How does a small protein grip a surface where acidic side chains, which are costly to strip of water, lie beside nonpolar ones? That is the problem posed by a largely helical site on a DNA transposition protein from Alphaproteobacteria. Every structure and every change in binding described here comes from computation, not measurement.

Target sequence: MSRRDPSTLDLFDWTPPAVVEHPDERVLRARTMRERIALAVAQVLDASDKPREQIADEMSAYLGGESVSKAMLDNYASQAKDEHTISFARMVALCAVTGDHRPLQLALDPLDRVSIDARYVGAIQEAMAREQMERLERIARAGRRQWRGRA

Starting minibinder, 63 residues: SEEYLSDPRLRRLAEELRRRAREHGYPNVIIVVQPSKSEPDKYIVVVIDEDTLRILAILRVPR

The binder presents three strands and their loops. Its loop from Ser36 to Ser38 hydrogen-bonds to target Asp57, and its Arg60 forms a salt bridge with target Glu58. Binder Val32, Gln34, Ile48 and Ile55 cover the target's nonpolar Ala61, Tyr62, Ala96 and Val97. All edits are to the binder, and each variant is built from and compared with the best design so far, called the template.

Problem. Does Ile44Glu improve predicted binding to the target?

Solution. No, it is predicted to make binding far worse, and the template stays. Binder Ile44, on the second strand, rests against target Asp57; with glutamate there, no reliable bound arrangement emerges. Repulsion between neighbouring carboxylates is a plausible cause.

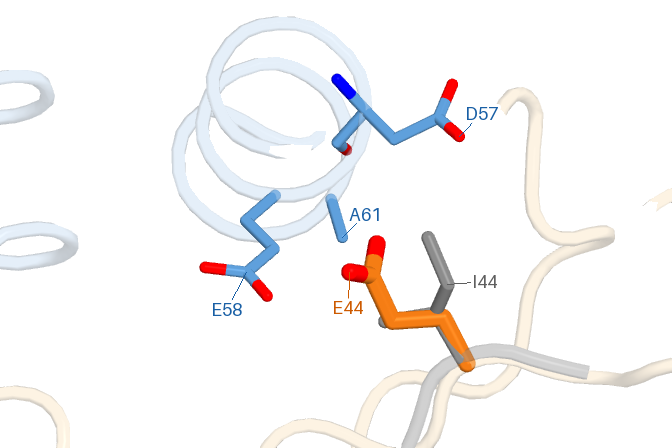
Ile44Glu is laid onto the template's pose, with the old side chain gray, the new one orange, and target Asp57, Glu58 and Ala61 blue. These views use one predicted model apiece and draw its polar contacts as dashes; some don't hold up in repeat predictions, and the text doesn't count them.

Problem. How would you describe the impact of Lys37Glu with Glu39Arg?

Solution. Negative, by prediction, so neither edit is kept. Binder residue 37 retains its backbone hydrogen bond to target Asp57, but loses its bond to target Ser67 and brings a like charge near the aspartate, which probably hurts. The new Arg39 only grazes that aspartate, and binder Ile58 loses contact with target Val97.

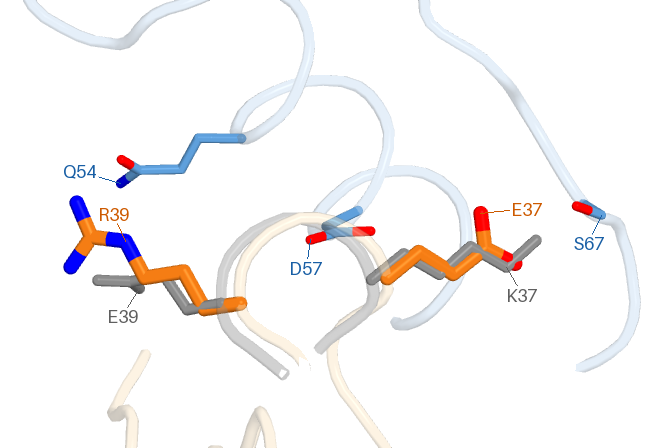
Lys37Glu and Glu39Arg are shown with target Gln54, Asp57 and Ser67.

Problem. Does the variant with Gln34Met and Ser38Ala bind more tightly or more loosely than the template in the model?

Solution. More loosely, as modelled, and it is set aside. Binder Met34 adds contact with target Ser60, but Ala38 lacks the hydroxyl that bonded to target Asp57. Elsewhere, binder Arg60 gains a salt bridge to that aspartate, while binder Ile58 leaves target Val97. The missing hydroxyl is a reasonable suspect, though its effect is not isolated.

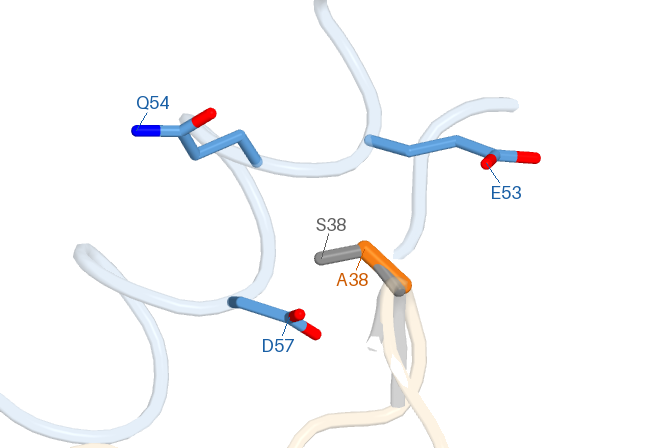
Ser38Ala is shown with target Glu53, Gln54 and Asp57.

Problem. What is the verdict on Lys37Ser with Ser38Pro?

Solution. Unfavourable, with much weaker predicted binding, so the template stands. Both original loop residues bond to target Asp57 through their backbones, and the variant cannot be placed with confidence. Proline has neither a backbone NH nor a hydroxyl to offer a carboxylate, which may dismantle this grip.

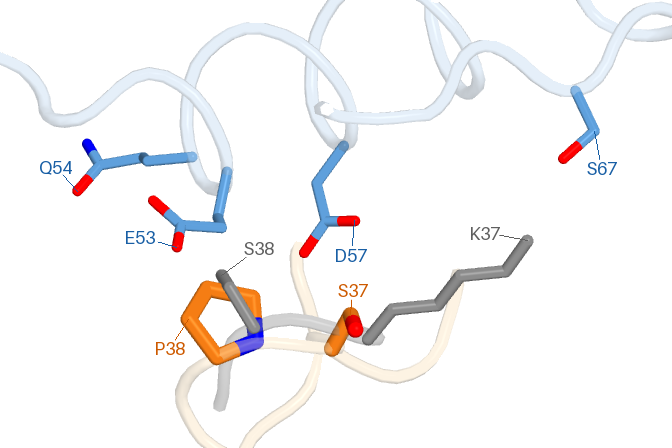
Lys37Ser and Ser38Pro appear with target Glu53, Gln54, Asp57 and Ser67.

Problem. Only variants that improve predicted binding are worth keeping. Does Ile55Leu qualify?

Solution. It qualifies; computed binding goes up, and this becomes the template. Either loop side chain lies against target Tyr62, Ala96 and Val97, while binder Val46 takes over from Val32 against target Ala61. Leucine branches farther from the backbone and may seat the binder a little differently.

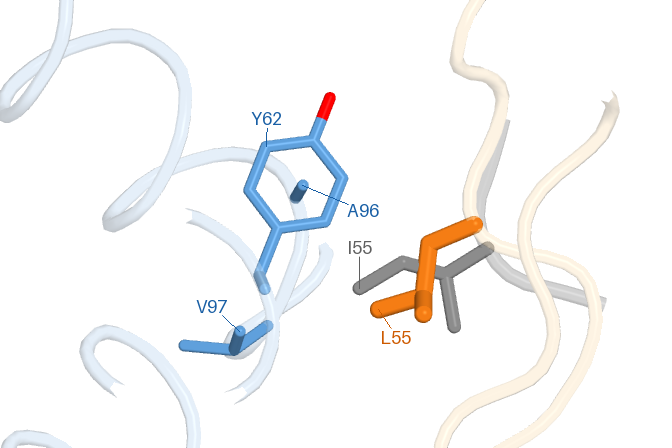
Ile55Leu is shown with target Tyr62, Ala96 and Val97.

Problem. Does Gln34Arg with Ser36Ala improve binding?

Solution. No, the prediction is roughly neutral, and neither edit is carried forward. On the first strand, binder Arg34 keeps contact with target Ala61 and adds packing and a hydrogen bond at target Ser60, while binder Ala36 gives up a hydrogen bond to target Asp57. The changes may cancel, or both may matter little.

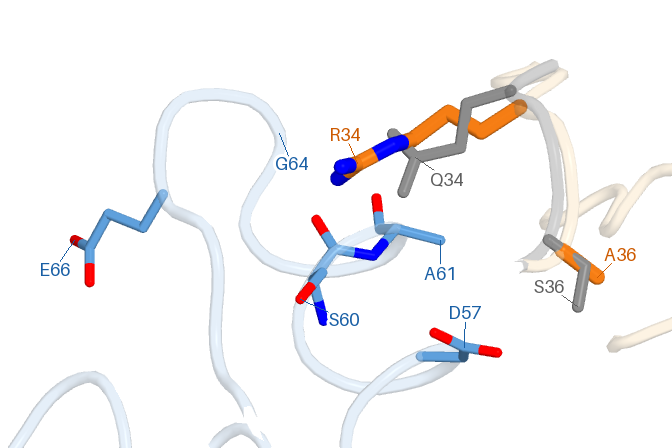
Gln34Arg and Ser36Ala appear with target Asp57, Ser60 and Ala61.

Problem. How would you describe the impact of Gln34Arg alone?

Solution. Negligible, the model suggests, so the template is unchanged. The arginine lies against target Ser60 and Ala61, this time without a hydrogen bond. Since the outcome is similar with serine or alanine at binder position 36, that hydroxyl seems dispensable, at least alongside Arg34.

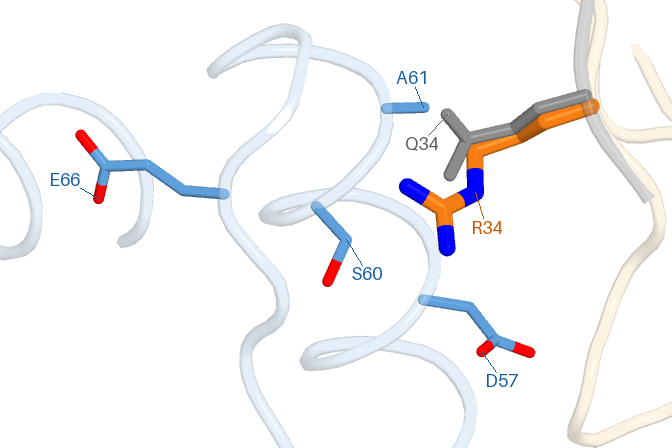
Gln34Arg is shown with target Asp57, Ser60, Ala61 and Glu66.

Problem. Do Lys37Arg, Ser38Asp and Ile44Arg together tighten or loosen binding?

Solution. They are predicted to loosen it greatly and are discarded. All three binder positions touch target Asp57 in the template, and the variant finds no convincing fit. Asp38 replaces a hydrogen-bond donor with a like charge, and Arg44 may be too bulky despite its complementary charge.

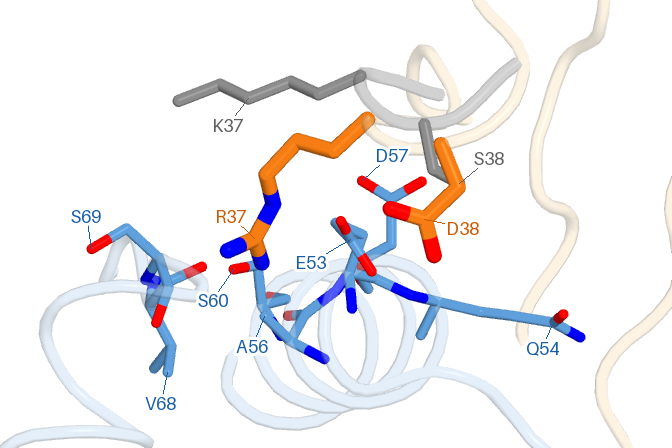
Lys37Arg and Ser38Asp are laid onto the template's pose, with target Glu53, Gln54, Asp57 and Ser60.

Problem. What is the verdict on Gln34Asn with Leu53Arg?

Solution. Neutral: predicted binding is about the same, and the template stays. Binder Asn34 still meets target Ala61, and binder Val32 regains contact there. In the loop, binder Arg53 keeps its backbone hydrogen bond to target Tyr62 and adds one to the tyrosine's backbone. Such a bond may gain little if it merely replaces one to water.

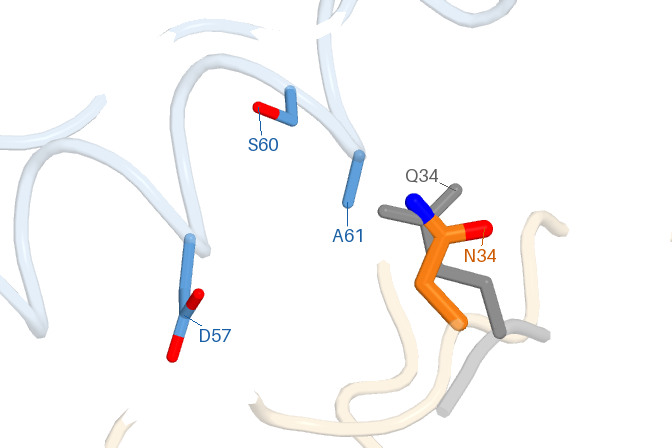
Gln34Asn is shown with target Asp57, Ser60 and Ala61.

Problem. Does Ile30Arg qualify as an improvement?

Solution. It does not; computed binding is flat, and the edit is dropped. Neither side chain at this first-strand position makes lasting contact with the target, which probably explains why the added positive charge achieves nothing.

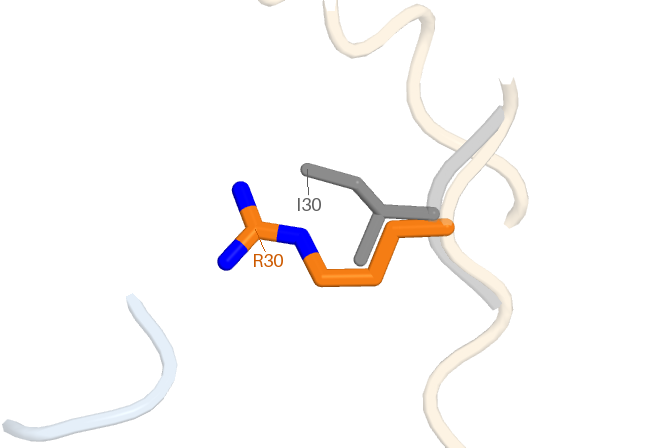
Ile30Arg is shown with no target residue near enough to draw.

Problem. Do Val32Leu, Leu55Tyr and Ile58Ser improve binding?

Solution. No, predicted binding is far worse, and the template holds. Binder Leu32 only brushes the target. Binder Tyr55 keeps leucine's nonpolar partners, and both it and Ser58 hydrogen-bond to target Glu58, but the packing of binder Ile58 against target Glu58 and Val97 is gone. New polar bonds may not repay lost nonpolar contact, though no single edit can be blamed.

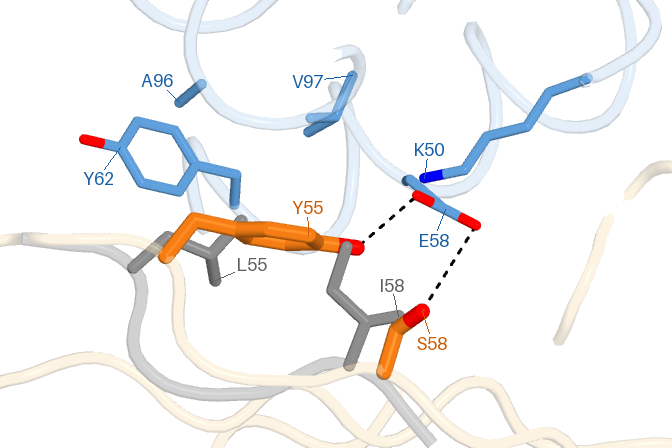
Leu55Tyr and Ile58Ser appear with target Glu58, Tyr62, Ala96 and Val97.

Problem. How would you describe the impact of Val46Ala, Leu55Arg and Ile58Leu?

Solution. Strongly negative, by prediction, so none is kept. In the template these residues cover target Glu58, Ala61, Tyr62, Ala96 and Val97; the variant has no dependable placement. Putting charged Arg55 on a nonpolar patch while shrinking binder Val46 could well undermine that packing.

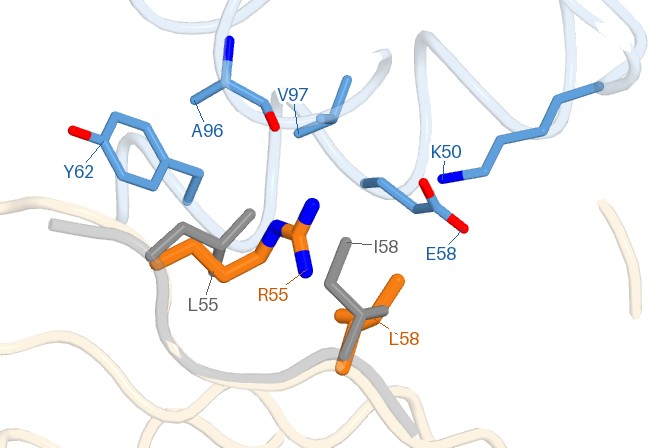
Leu55Arg and Ile58Leu are laid onto the template's pose, with target Glu58, Tyr62, Ala96 and Val97.

Problem. Is binding tighter or looser with Val32Ser and Arg60Tyr?

Solution. Tighter, the model predicts, and this variant becomes the template. Binder Val32 hardly reaches target Ala61, whereas serine hydrogen-bonds to its backbone. On the third strand, binder Tyr60 trades arginine's salt bridges with target Asp57 and Glu58 for packing and a hydrogen bond at Glu58, while binder Ile58 loses target Val97. Well-placed neutral donors may serve as well as charge here, but the credit belongs to the pair.

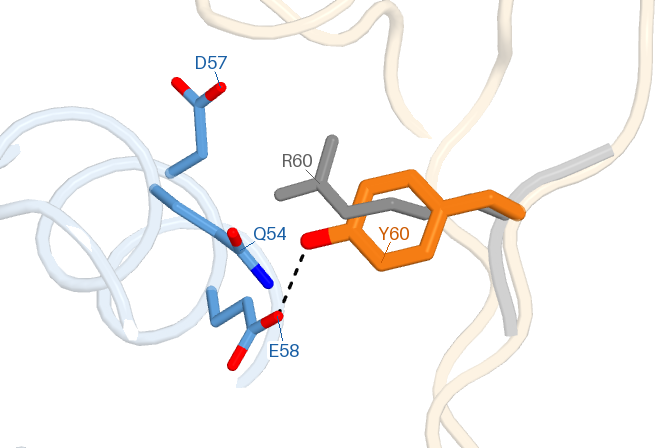
Arg60Tyr is shown with target Gln54, Asp57 and Glu58.

Problem. What is the verdict on Gln34Arg, Val46Leu and Leu55Ile?

Solution. Neutral, with predicted binding essentially unchanged, so the template remains. Binder Arg34 adds contact with target Ser60 and a hydrogen bond to the backbone of target Gly64. Binder Leu46 reaches target Tyr62 as well as Ala61, and binder Ile55 keeps leucine's partners. Reversing the earlier Ile55Leu edit may offset any gains.

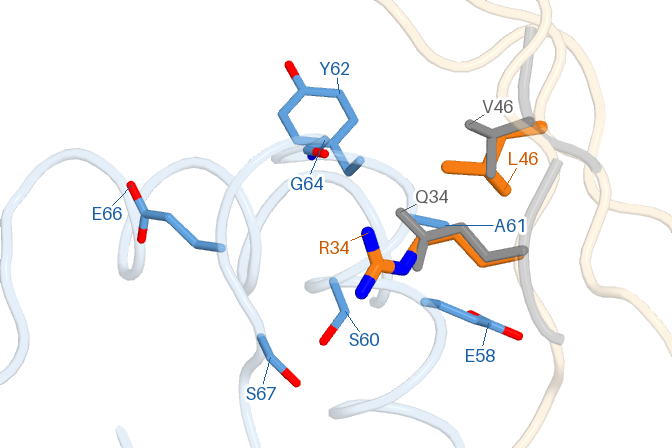
Gln34Arg and Val46Leu appear with target Ser60, Ala61, Tyr62 and Gly64.

Problem. If only improvements count, does the variant with Ile48Leu, Leu53Ala and Tyr60Leu qualify?

Solution. It does not; computed binding falls sharply, and the edits are dropped. In the template, binder Ile48 and the backbone of Leu53 hold target Tyr62, while binder Tyr60 bonds to target Glu58. Leucine cannot make that last bond, but the variant's position is too uncertain to assign a cause.

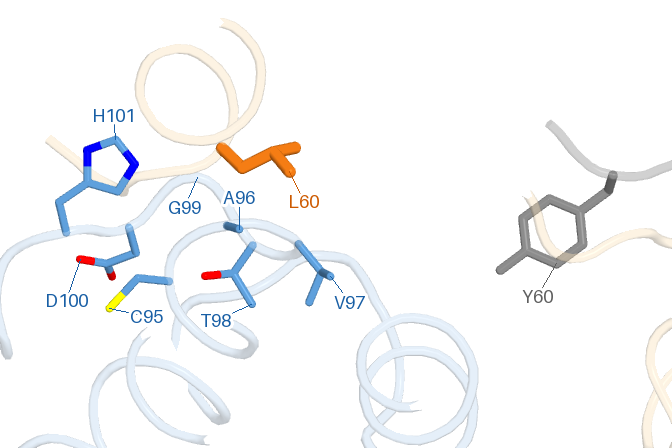
Tyr60Leu is laid onto the template's pose, with target residues Cys95 through His101 drawn.

Problem. Does Lys37Tyr with Ser38Pro improve binding?

Solution. No, it is predicted to make binding far worse, and the template stays. Binder Tyr37 only skims target Asp57, and binder Pro38 rests against target Glu53 and Asp57. Every hydrogen bond from these two positions to the aspartate disappears, supporting the inference that this loop needs to offer donors.

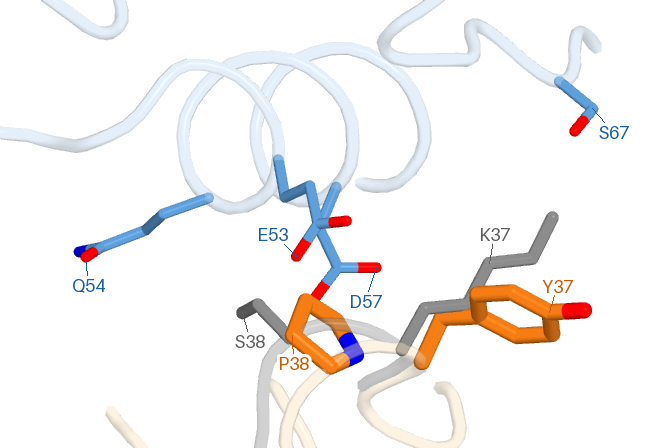
Lys37Tyr and Ser38Pro appear with target Glu53, Gln54, Asp57 and Ser67.

Problem. How would you describe the impact of Gln34Arg, Ile44Val and Leu55Ile?

Solution. Positive, by prediction, and all three enter the template. Binder Arg34 adds contact with target Ser60, binder Ile55 keeps the same partners, and the smaller Val44 eases away from target Asp57 and Ala61. Binder Ser32 and Lys37 gain packing against target Ala61 and Glu53, respectively. The other two edits are neutral in company with Val46Leu, so valine at 44 may be letting the binder settle closer, although it is not tested alone.

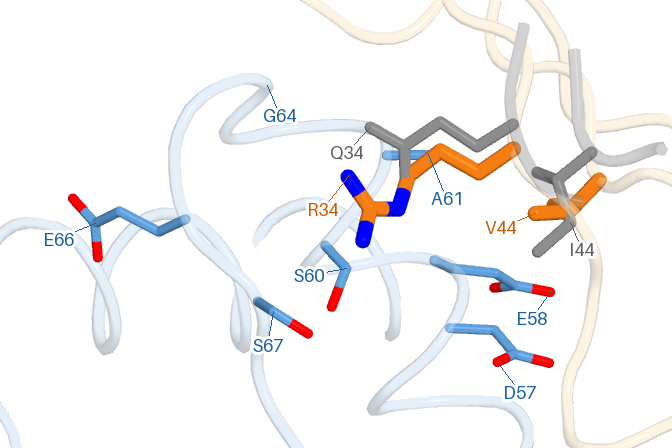
Gln34Arg and Ile44Val appear with target Asp57, Glu58, Ser60 and Ala61.

Problem. Do Glu2Asn, Glu15Arg and Asp51Arg make binding tighter or looser?

Solution. Neither; the variant is expected to bind about as well, and it is not adopted. These positions, in the binder's two helices and a loop, have no persistent target contact before or after. Making the binder more positive away from the interface seems to offer little.

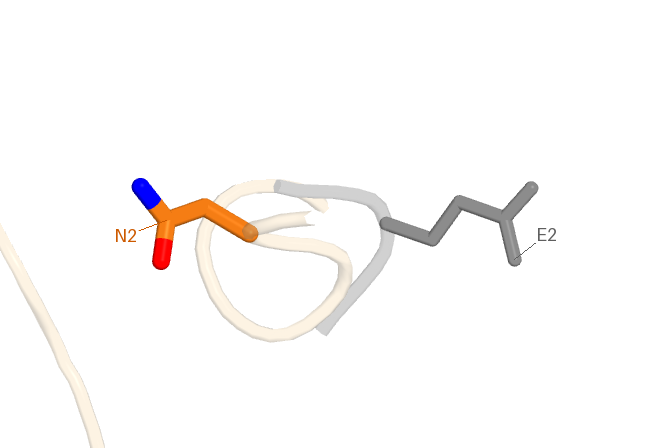
Glu2Asn is shown with the template laid onto the variant's pose and no target residue near enough to draw.

The best design overall carries Val32Ser, Gln34Arg, Ile44Val and Arg60Tyr, with position 55 back at isoleucine. It is predicted to bind far better than the starting design, through a confidently modelled interface.

Final sequence: SEEYLSDPRLRRLAEELRRRAREHGYPNVIISVRPSKSEPDKYVVVVIDEDTLRILAILYVPR

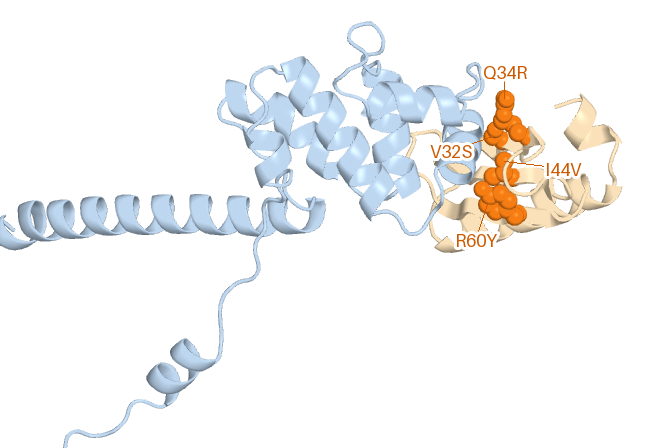
The whole final complex shows the target in pale blue, the binder in pale orange, and side chains that differ from the start as orange spheres.

At the acidic part of this site, the predictions favor well-placed hydrogen-bond donors. Target Asp57 is held by the backbone of binder residues 37 and 38 and by the Ser38 hydroxyl, while binder Ser36 appears less important. Tyrosine at binder position 60, against target Glu58, is favored together with serine at 32, which bonds to the backbone of target Ala61.

For packing, the predictions favor aliphatic binder side chains: Val46 on target Ala61, Ile48 on target Tyr62, leucine or isoleucine at 55 across target Tyr62, Ala96 and Val97, and Ile58 along target Glu58. Binder position 44 suits a compact nonpolar residue, and 34 tolerates glutamine, asparagine or arginine.

They disfavor glutamate at binder position 44 and, on the less direct evidence of combined edits, arginine there, proline or alanine at 38, acidic residues at 37 or 38, and polar or charged replacements at 55 and 58. Positive charge added away from the interface brings no predicted benefit.